# Editing a minibinder against bacterial biotin synthase

Our target is bacterial biotin synthase, with this sequence: MQFHWLNKQNNDKLIIFFAGWSFDEQPFKFLACDNYDVLIMYDYTSLDCEIEDFSQYREINLIAWSMGVFTAYLLKDNLPKFNKKIAINGTPLPVDDKYGIPTKSFLLTLRHAKTGLEGKFYQNIFDKPEEFEKYTKTPVTRSIENRENELKSLYTQIKNTTINYVHFYDKAYISKFDKIIPTKNQINFWQNNAKIEILESGHFPYYNFKSWKEILCK

We start from this minibinder: NEIYQKLIDGTATEEELRQAFQELLDSNDLSEEDRAELQASFDFQLNNVGPDGYKDVIDVQIEEVEEIQQ

Backbone model:
């Protein structure tokens, strides 16, 4: 697992952001950080990471997106205590016929990951062609092989882990037009486990926000 | 048929895959709920593969229909 400081200005508030599969920091640089330091966690090829000391921060918040919702939950006992914990377009059961990506659909994605990543995948995480055009100005920079290996590692972690969900996330954003994780399955999980806010967006909803603070406080 | 041979060869278009899927739905006695669920599953699978995966998508959907009818 890798990390990158999107903002490190000695603020007293921190946001830790767990990204989705195949992503890095590049597509998120447009979001204003305001009075927050912002740390992105990405690349789940391994869940090993040297985590810095966060004791300087008065307030630490979690935002997790897509597969990051699962990985942050899996690592929660190794992470600092969070003030707010927000899930975006993901559940702690990421491969599940009722609560995540249906199992057969995930296995197809895994088998065809290279051609998917070379083809429609990044177009389909955005709701509109205009959003995909914005993405192409600051696209991910990770190799296809790294992103394929990440998905294989995620599948291994999912298969080797039994999740009995215990309350952790306070709020879930669920995109109405999510082409990657069925909106119905996300609602099935979150309706009994967190406050829900429906977004009029696709799997990547971030162009509808100006700042990390807006995501955290909306 | 000709569309299924294109699926085997990896040369089927998205439109031809959608036609094969629609024919699968129409040739089976499925409830409206089952048709909607199969359509949603097909759409998500199609979003995550290229043309080389189209046969696997239709094969999964055939499998799902068979499971429903048992």
């Amino acid at each position: 697992m890798q990390f990158h400081w999107l903002n490190k200005q000695n603020n007293d508030k921190l946001i830790i952001f767990f990204a989705g599969w195949s992503f890095d920091e590049q597509p998120f640089k447009f979001l204003a950080c305001d009075n927050y330091d912002v740390l992105i966690m990405y690349d789940y090829t391994s869940l090993d990471c040297e985590i810095e000391d966060f004791s300087q921060y008065r307030e630490i918040n979690l935002i997790a997106w897509s597969m990051g919702v699962f990985t942050a939950y899996l690592l929660k006992d190794n992470l600092p205590k969070f003030n707010k914990k927000i899930a975006i377009n993901g559940t702690p059961l990421p491969v599940d016929d009722k609560y995540g990506i249906p199992t057969k659909s995930f296995l197809l994605t895994l088998r065809h990951a290279k051609t998917g990543l070379e083809g429609k995948f990044y177009q389909n995480i955005f709701d509109k062609p205009e959003e995909f055009e914005k993405y192409t100005k600051t696209p991910v920079t990770r190799s296809i092989e790294n992103r394929e290996n990440e998905l294989k590692s995620l599948y291994t972690q999912i298969k080797n882990t039994t999740i009995n969900y215990v309350h952790f996330y306070d709020k879930a954003y669920i995109s109405k037009f999510d082409k990657i994780i069925p909106t119905k399955n996300q609602i099935n999980f979150w309706q009994n486990n967190a406050k829900i806010e429906i977004l009029e967006s696709g799997h990547f909803p971030y162009y509808n926000f100006k700042s990390w603070k807006e995501i955290l406080c909306k | 048929n000709e569309i299924y041979q294109k699926l085997i060869d990896g040369t089927a278009t998205e439109e031809e895959l959608r036609q094969a899927f629609q024919e699968l739905l129409d040739s089976n006695d499925l409830s409206e709920e089952d048709r909607a669920e199969l359509q949603a599953s097909f759409d998500f699978q199609l979003n995550n593969v290229g043309p080389d995966g189209y046969k696997d998508v239709i094969d999964v959907q055939i499998e799902e229909v068979e499971e429903i009818q048992q």

Every structure and outcome here comes from computational prediction of the binding interface, and none is measured.

## Helix 4 and its neighbours

Our first mutant makes two edits in the binder's helix 4, G53L and D56L. G53 only grazes target H112, while D56 rests against target L108, forms a salt bridge with R111 and hydrogen bonds to H112. In this variant, the interaction with the target is predicted to be greatly weakened, and no reliable binding pose emerges. Losing the aspartate's polar contacts is a plausible cause, though we can't separate the edits. The starting design remains the incumbent, the best so far, on which we build and against which we compare.

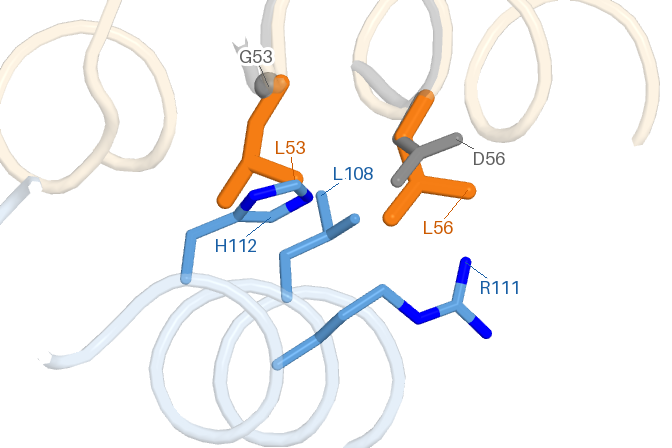
D56L and G53L, laid onto the earlier design's pose, with old side chains in gray, new ones in orange and target L108, R111 and H112 in blue. Here and below, any dashes link polar atoms that lie close in one sampled model; the text follows the consensus of the predictions, so the two can differ.

Now take V49G, in the loop before that helix, where the valine lies against target L108 and H112. V49G on the target: probable impairment, and a large one. Again the binder can't be placed with confidence. Glycine removes a hydrophobic contact and loosens the backbone, and either could matter.

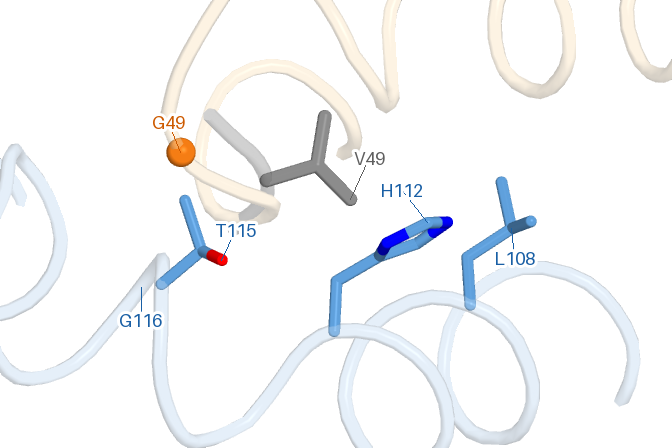
V49G beside target L108, H112, T115 and G116.

In helix 3, N47R replaces an asparagine that touches target N124 and K179 and hydrogen bonds to N124 through its own backbone. The predicted outcome is essentially no change in affinity, so the incumbent stays. Arginine keeps the same contacts, presumably because a backbone bond asks little of the side chain.

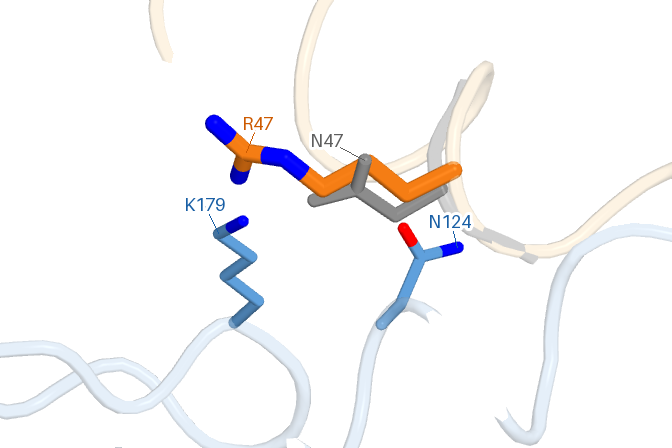
N47R with target N124 and K179.

Back in helix 4, D56A trims the aspartate that meets target L108, R111 and H112. In the D56A variant, the modelled interaction is far weaker, with no dependable pose. This time the edit stands alone, so we can infer that the aspartate matters, probably because its carboxylate can both pair with an arginine and accept a hydrogen bond from a histidine.

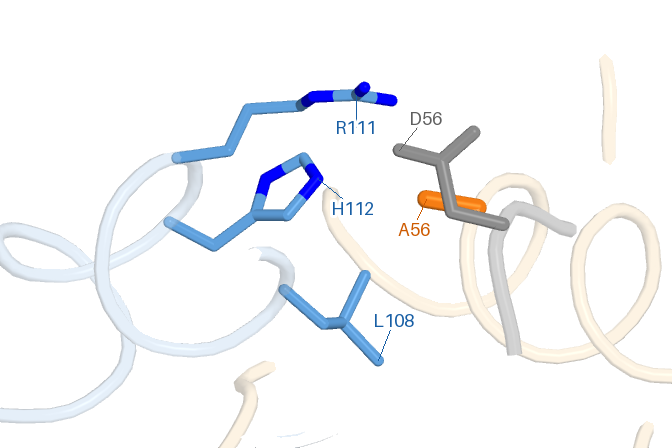
D56A facing target L108, R111 and H112.

The next mutant pairs Y54D with D56Y. Binder Y54 has no consistent partner, while D56 has its contacts with target L108, R111 and H112. This swap on the target: probable severe impairment. No convincing pose is found. The binder's overall charge is unchanged, which suggests that the acid's placement counts, although removing Y54 may also contribute.

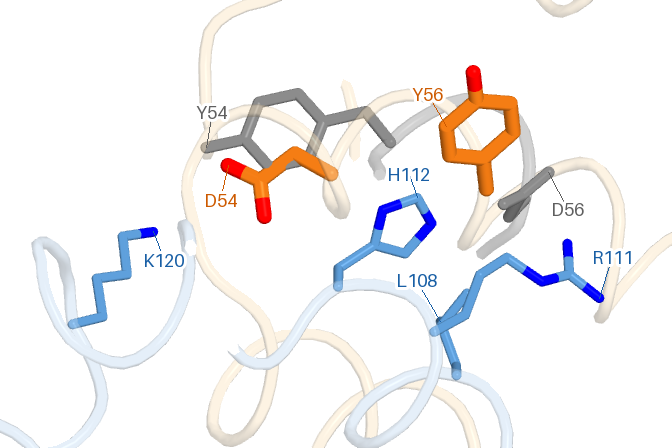
D56Y and Y54D near target L108, R111, H112 and K120.

## Along helix 3

Still on the starting design, we combine Q45P and N48L. Q45 hydrogen bonds to target S105 and leans on S105 and L108, and N48 touches target T109. For this pair, the predicted affinity is about the same, and neither edit is kept.

Leucine reaches target F121 and I180 as well as T109, and binder N47 gains a bond to the backbone of target K179. But proline retains only target L108, binder V60 leaves that residue, and binder E63 and E67 lose their salt bridges to target K104. Gains and losses may cancel.

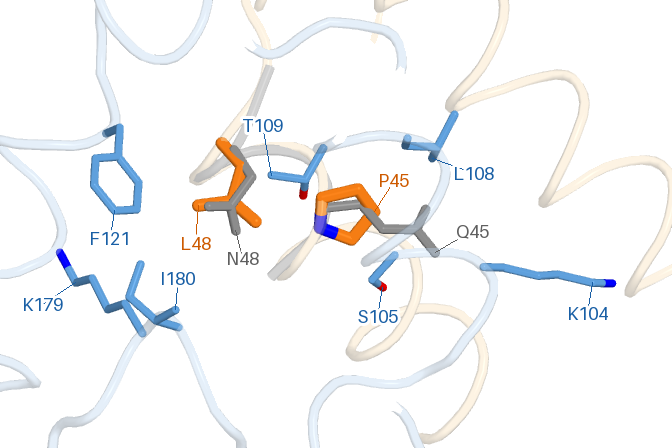
N48L and Q45P among target K104, S105, L108, T109, F121, K179 and I180.

Now consider A40E with N48M. A40 makes no lasting contact, and N48 sits against target T109. In this variant, the interaction is predicted to be strengthened. Glutamate forms a salt bridge with target K184, while methionine keeps target T109 and adds I180. A new charge pair and a flexible hydrophobic side chain could each help, so we can't divide the credit. Both edits go into our new incumbent.

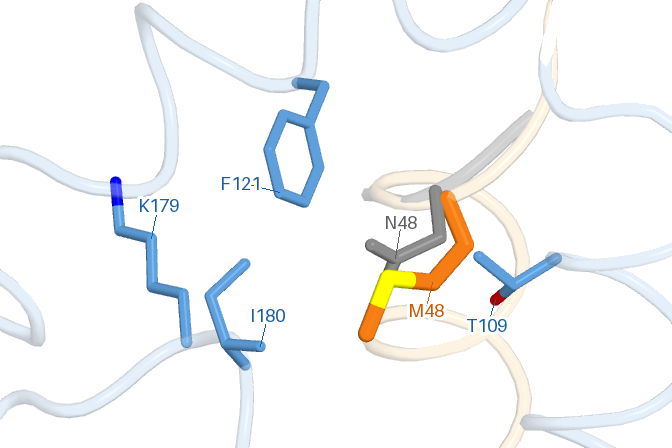
N48M with target T109, F121, K179 and I180.

## The loop and the start of helix 4

D52E lengthens a helix 4 side chain that lies against target T115 and hydrogen bonds to both H112 and T115. D52E on the target: probably a wash, so we keep the aspartate. Glutamate loses those bonds and only brushes T115. Perhaps retaining the charge matters more here than the exact bonds.

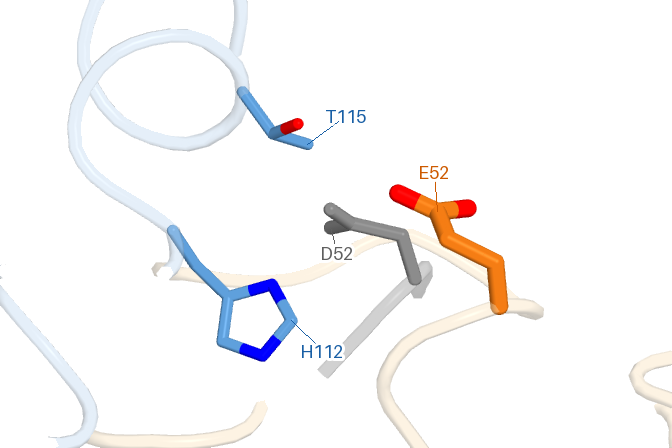
D52E beside target H112 and T115.

Next door, G53Q adds a side chain where glycine scarcely reaches target H112. The predicted outcome is no real change in affinity, and the incumbent holds. Glutamine packs and hydrogen bonds with target H112 and T115. Among other shifts, however, binder E14 loses its salt bridge to target K120, and binder V49 leaves target L108. The local gains seem to be paid for elsewhere.

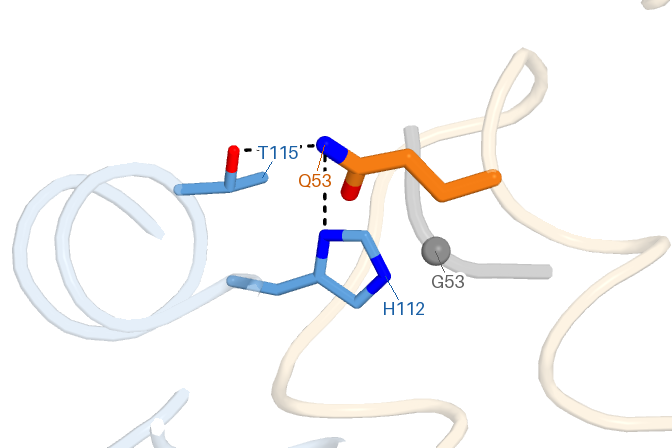
G53Q with target H112 and T115.

Our next mutant carries M48N and G50L. M48 contacts target T109 and I180, while G50, in the loop, just skims target T115 and G116. In this variant, the computed interaction is much weaker. Leucine settles against target T115, but the restored asparagine makes only glancing contacts, and binder N47 stops packing against target N124. That fits a useful role for methionine, although the leucine could be costly too.

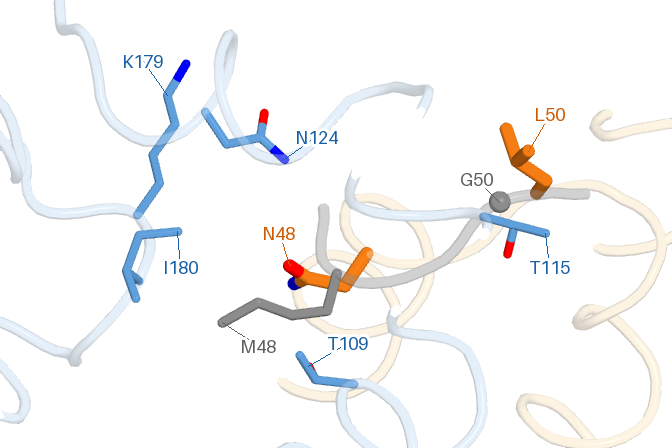
M48N and G50L near target T109, T115, N124, K179 and I180.

V49N puts a polar side chain of similar size in place of the valine touching target L108 and H112. V49N on the target: probable impairment, by a wide margin. Asparagine hardly meets either residue, and new contacts from binder F44 and N47 don't compensate. An amide is likely a poor partner for the target's leucine.

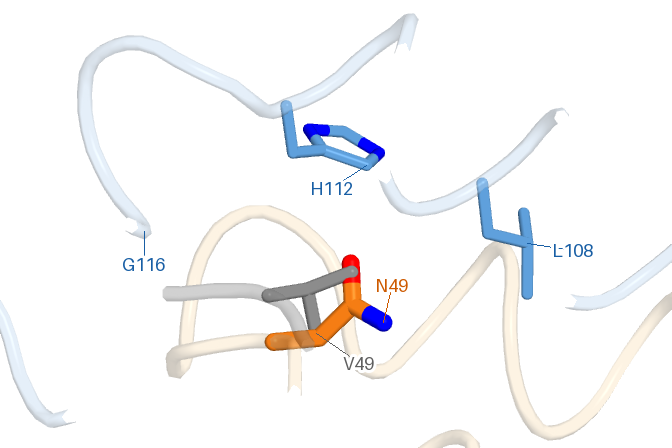
V49N beside target L108, H112 and G116.

Now G50D changes the loop glycine that lightly touches target T115 and G116. The predicted outcome is a gain of affinity, and G50D joins the incumbent. Aspartate rests on target T115 and hydrogen bonds to the backbone of target K120, while the backbone of binder L46 also gains a bond to K120. Carboxylates are good acceptors for backbone NH groups, and this anchoring apparently outweighs some lost contacts with target S105 and T109.

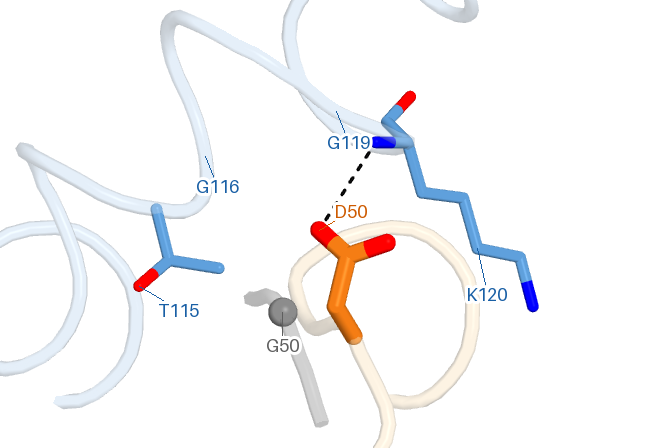
G50D among target T115, G116, G119 and K120.

## The faces of helices 3 and 4, and the loop between

From here we try L46Y with D56L. L46 has that backbone bond to target K120, and D56 engages target R111 and H112. In this variant, the interaction is expected to be sharply weakened. Tyrosine preserves the backbone bond, but leucine merely grazes target L108 and R111, and binder D52 loses its bond to target T115. Given D56A, losing the aspartate is the likelier cause, though we haven't tested L46Y alone.

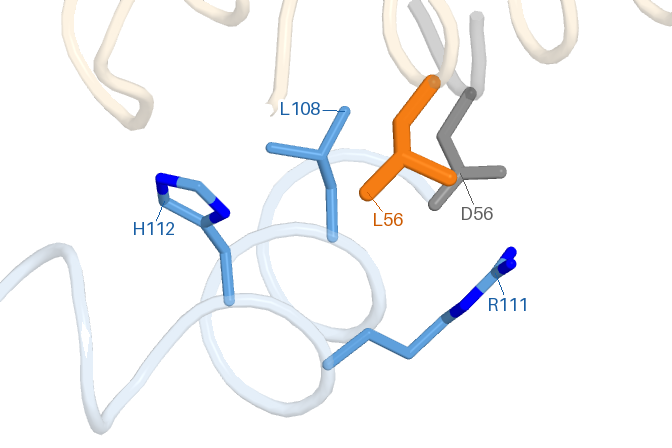
D56L facing target L108, R111 and H112.

G53T returns us to the glycine in faint contact with target H112. G53T on the target: probable major impairment. Threonine does pack against H112, but binder D52 loses its bond to target T115, and binder F44 trades target S105 for I181. Glutamine was tolerated in an earlier incumbent, so size alone is an unlikely explanation. Threonine's branch close to the backbone may fit this helix poorly.

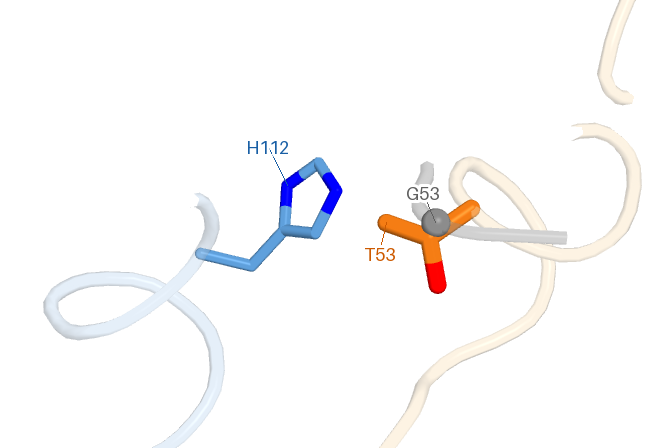
G53T next to target H112.

D52S replaces the aspartate that now touches and hydrogen bonds to target T115. The predicted outcome is a loss of affinity. Serine has only marginal contact with target H112 and T115, binder L46 loses its bond to target K120, and binder D50 slips off target T115. Since glutamate was tolerated, albeit before G50D, this position may prefer a negative charge.

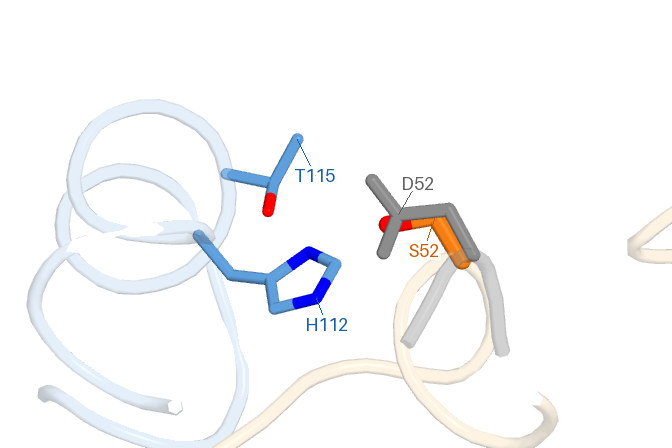
D52S with target H112 and T115.

In helix 3, F44H changes a ring nestled among target P102, S105, K179, I180 and P182. In the F44H variant, the modelled interaction is strengthened, giving us a new incumbent. Histidine still lies against both prolines, and it hydrogen bonds to target S105 and the backbones of K179 and I180. Binder Q45 and N47 gain contacts too. This pocket seems to suit a ring that can also satisfy its polar groups, which phenylalanine cannot do.

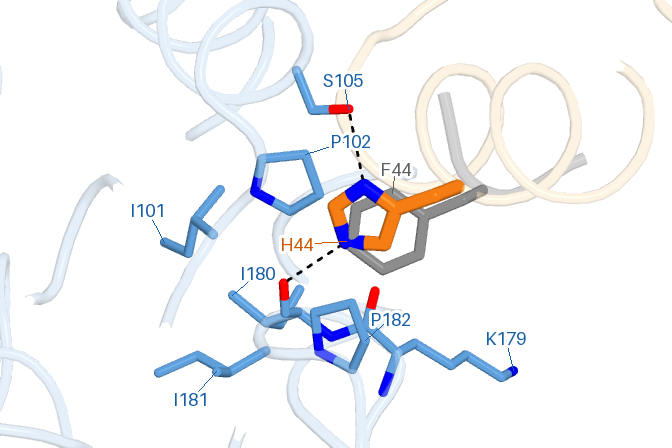
F44H amid target I101, P102, S105, K179, I180, I181 and P182.

V49Y puts a large aromatic side chain in the loop, where valine rests on target L108. V49Y on the target: probable impairment, and a substantial one. Tyrosine finds no stable contact, binder M48 loses its backbone bond to target T109, and binder D50 stops packing against target T115 and G119. The ring is probably too bulky for the valine's place and disturbs the loop.

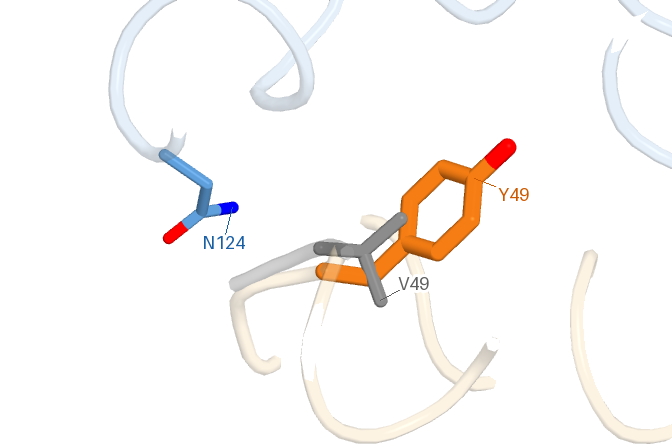
V49Y with target N124, showing the old binder laid onto the new pose.

## What this target wants

Our best design carries A40E, F44H, N48M and G50D. It is predicted to be far better than the start, with a confidently modelled interface.

Here is its sequence: NEIYQKLIDGTATEEELRQAFQELLDSNDLSEEDRAELQESFDHQLNMVDPDGYKDVIDVQIEEVEEIQQ

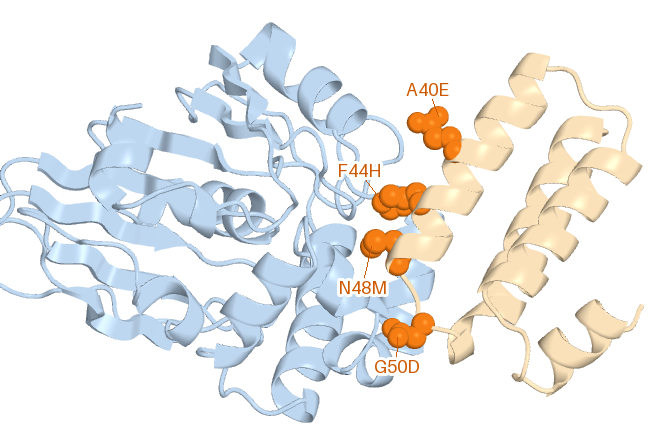
The whole final complex, with the target in pale blue, the binder in pale orange and the side chains changed from the start as orange spheres.

The predictions favor well-placed acids on the binder. The clearest is D56, meeting target R111 and H112. They also favor aspartate at binder position 50, bonding to the backbone of target K120 and F121, and an acid at position 52, near target H112 and T115. Around these, binder E14 pairs with target K120, E40 with target K184, and E64 and E67 with target K104, though no mutant isolates those salt bridges.

For packing, the predictions favor a compact hydrophobic valine at binder position 49, against target L108. At binder position 44 they favor histidine, which combines ring packing with hydrogen bonds. Binder M48 reaches target F121 and I180 and looks useful, but that position was only ever edited alongside another.

Finally, the predictions argue against removing the binder's acid at 56 or 52, placing threonine at 53, or putting glycine, asparagine or tyrosine at 49. A new contact can cost an old one elsewhere, so judge each edit across the whole interface.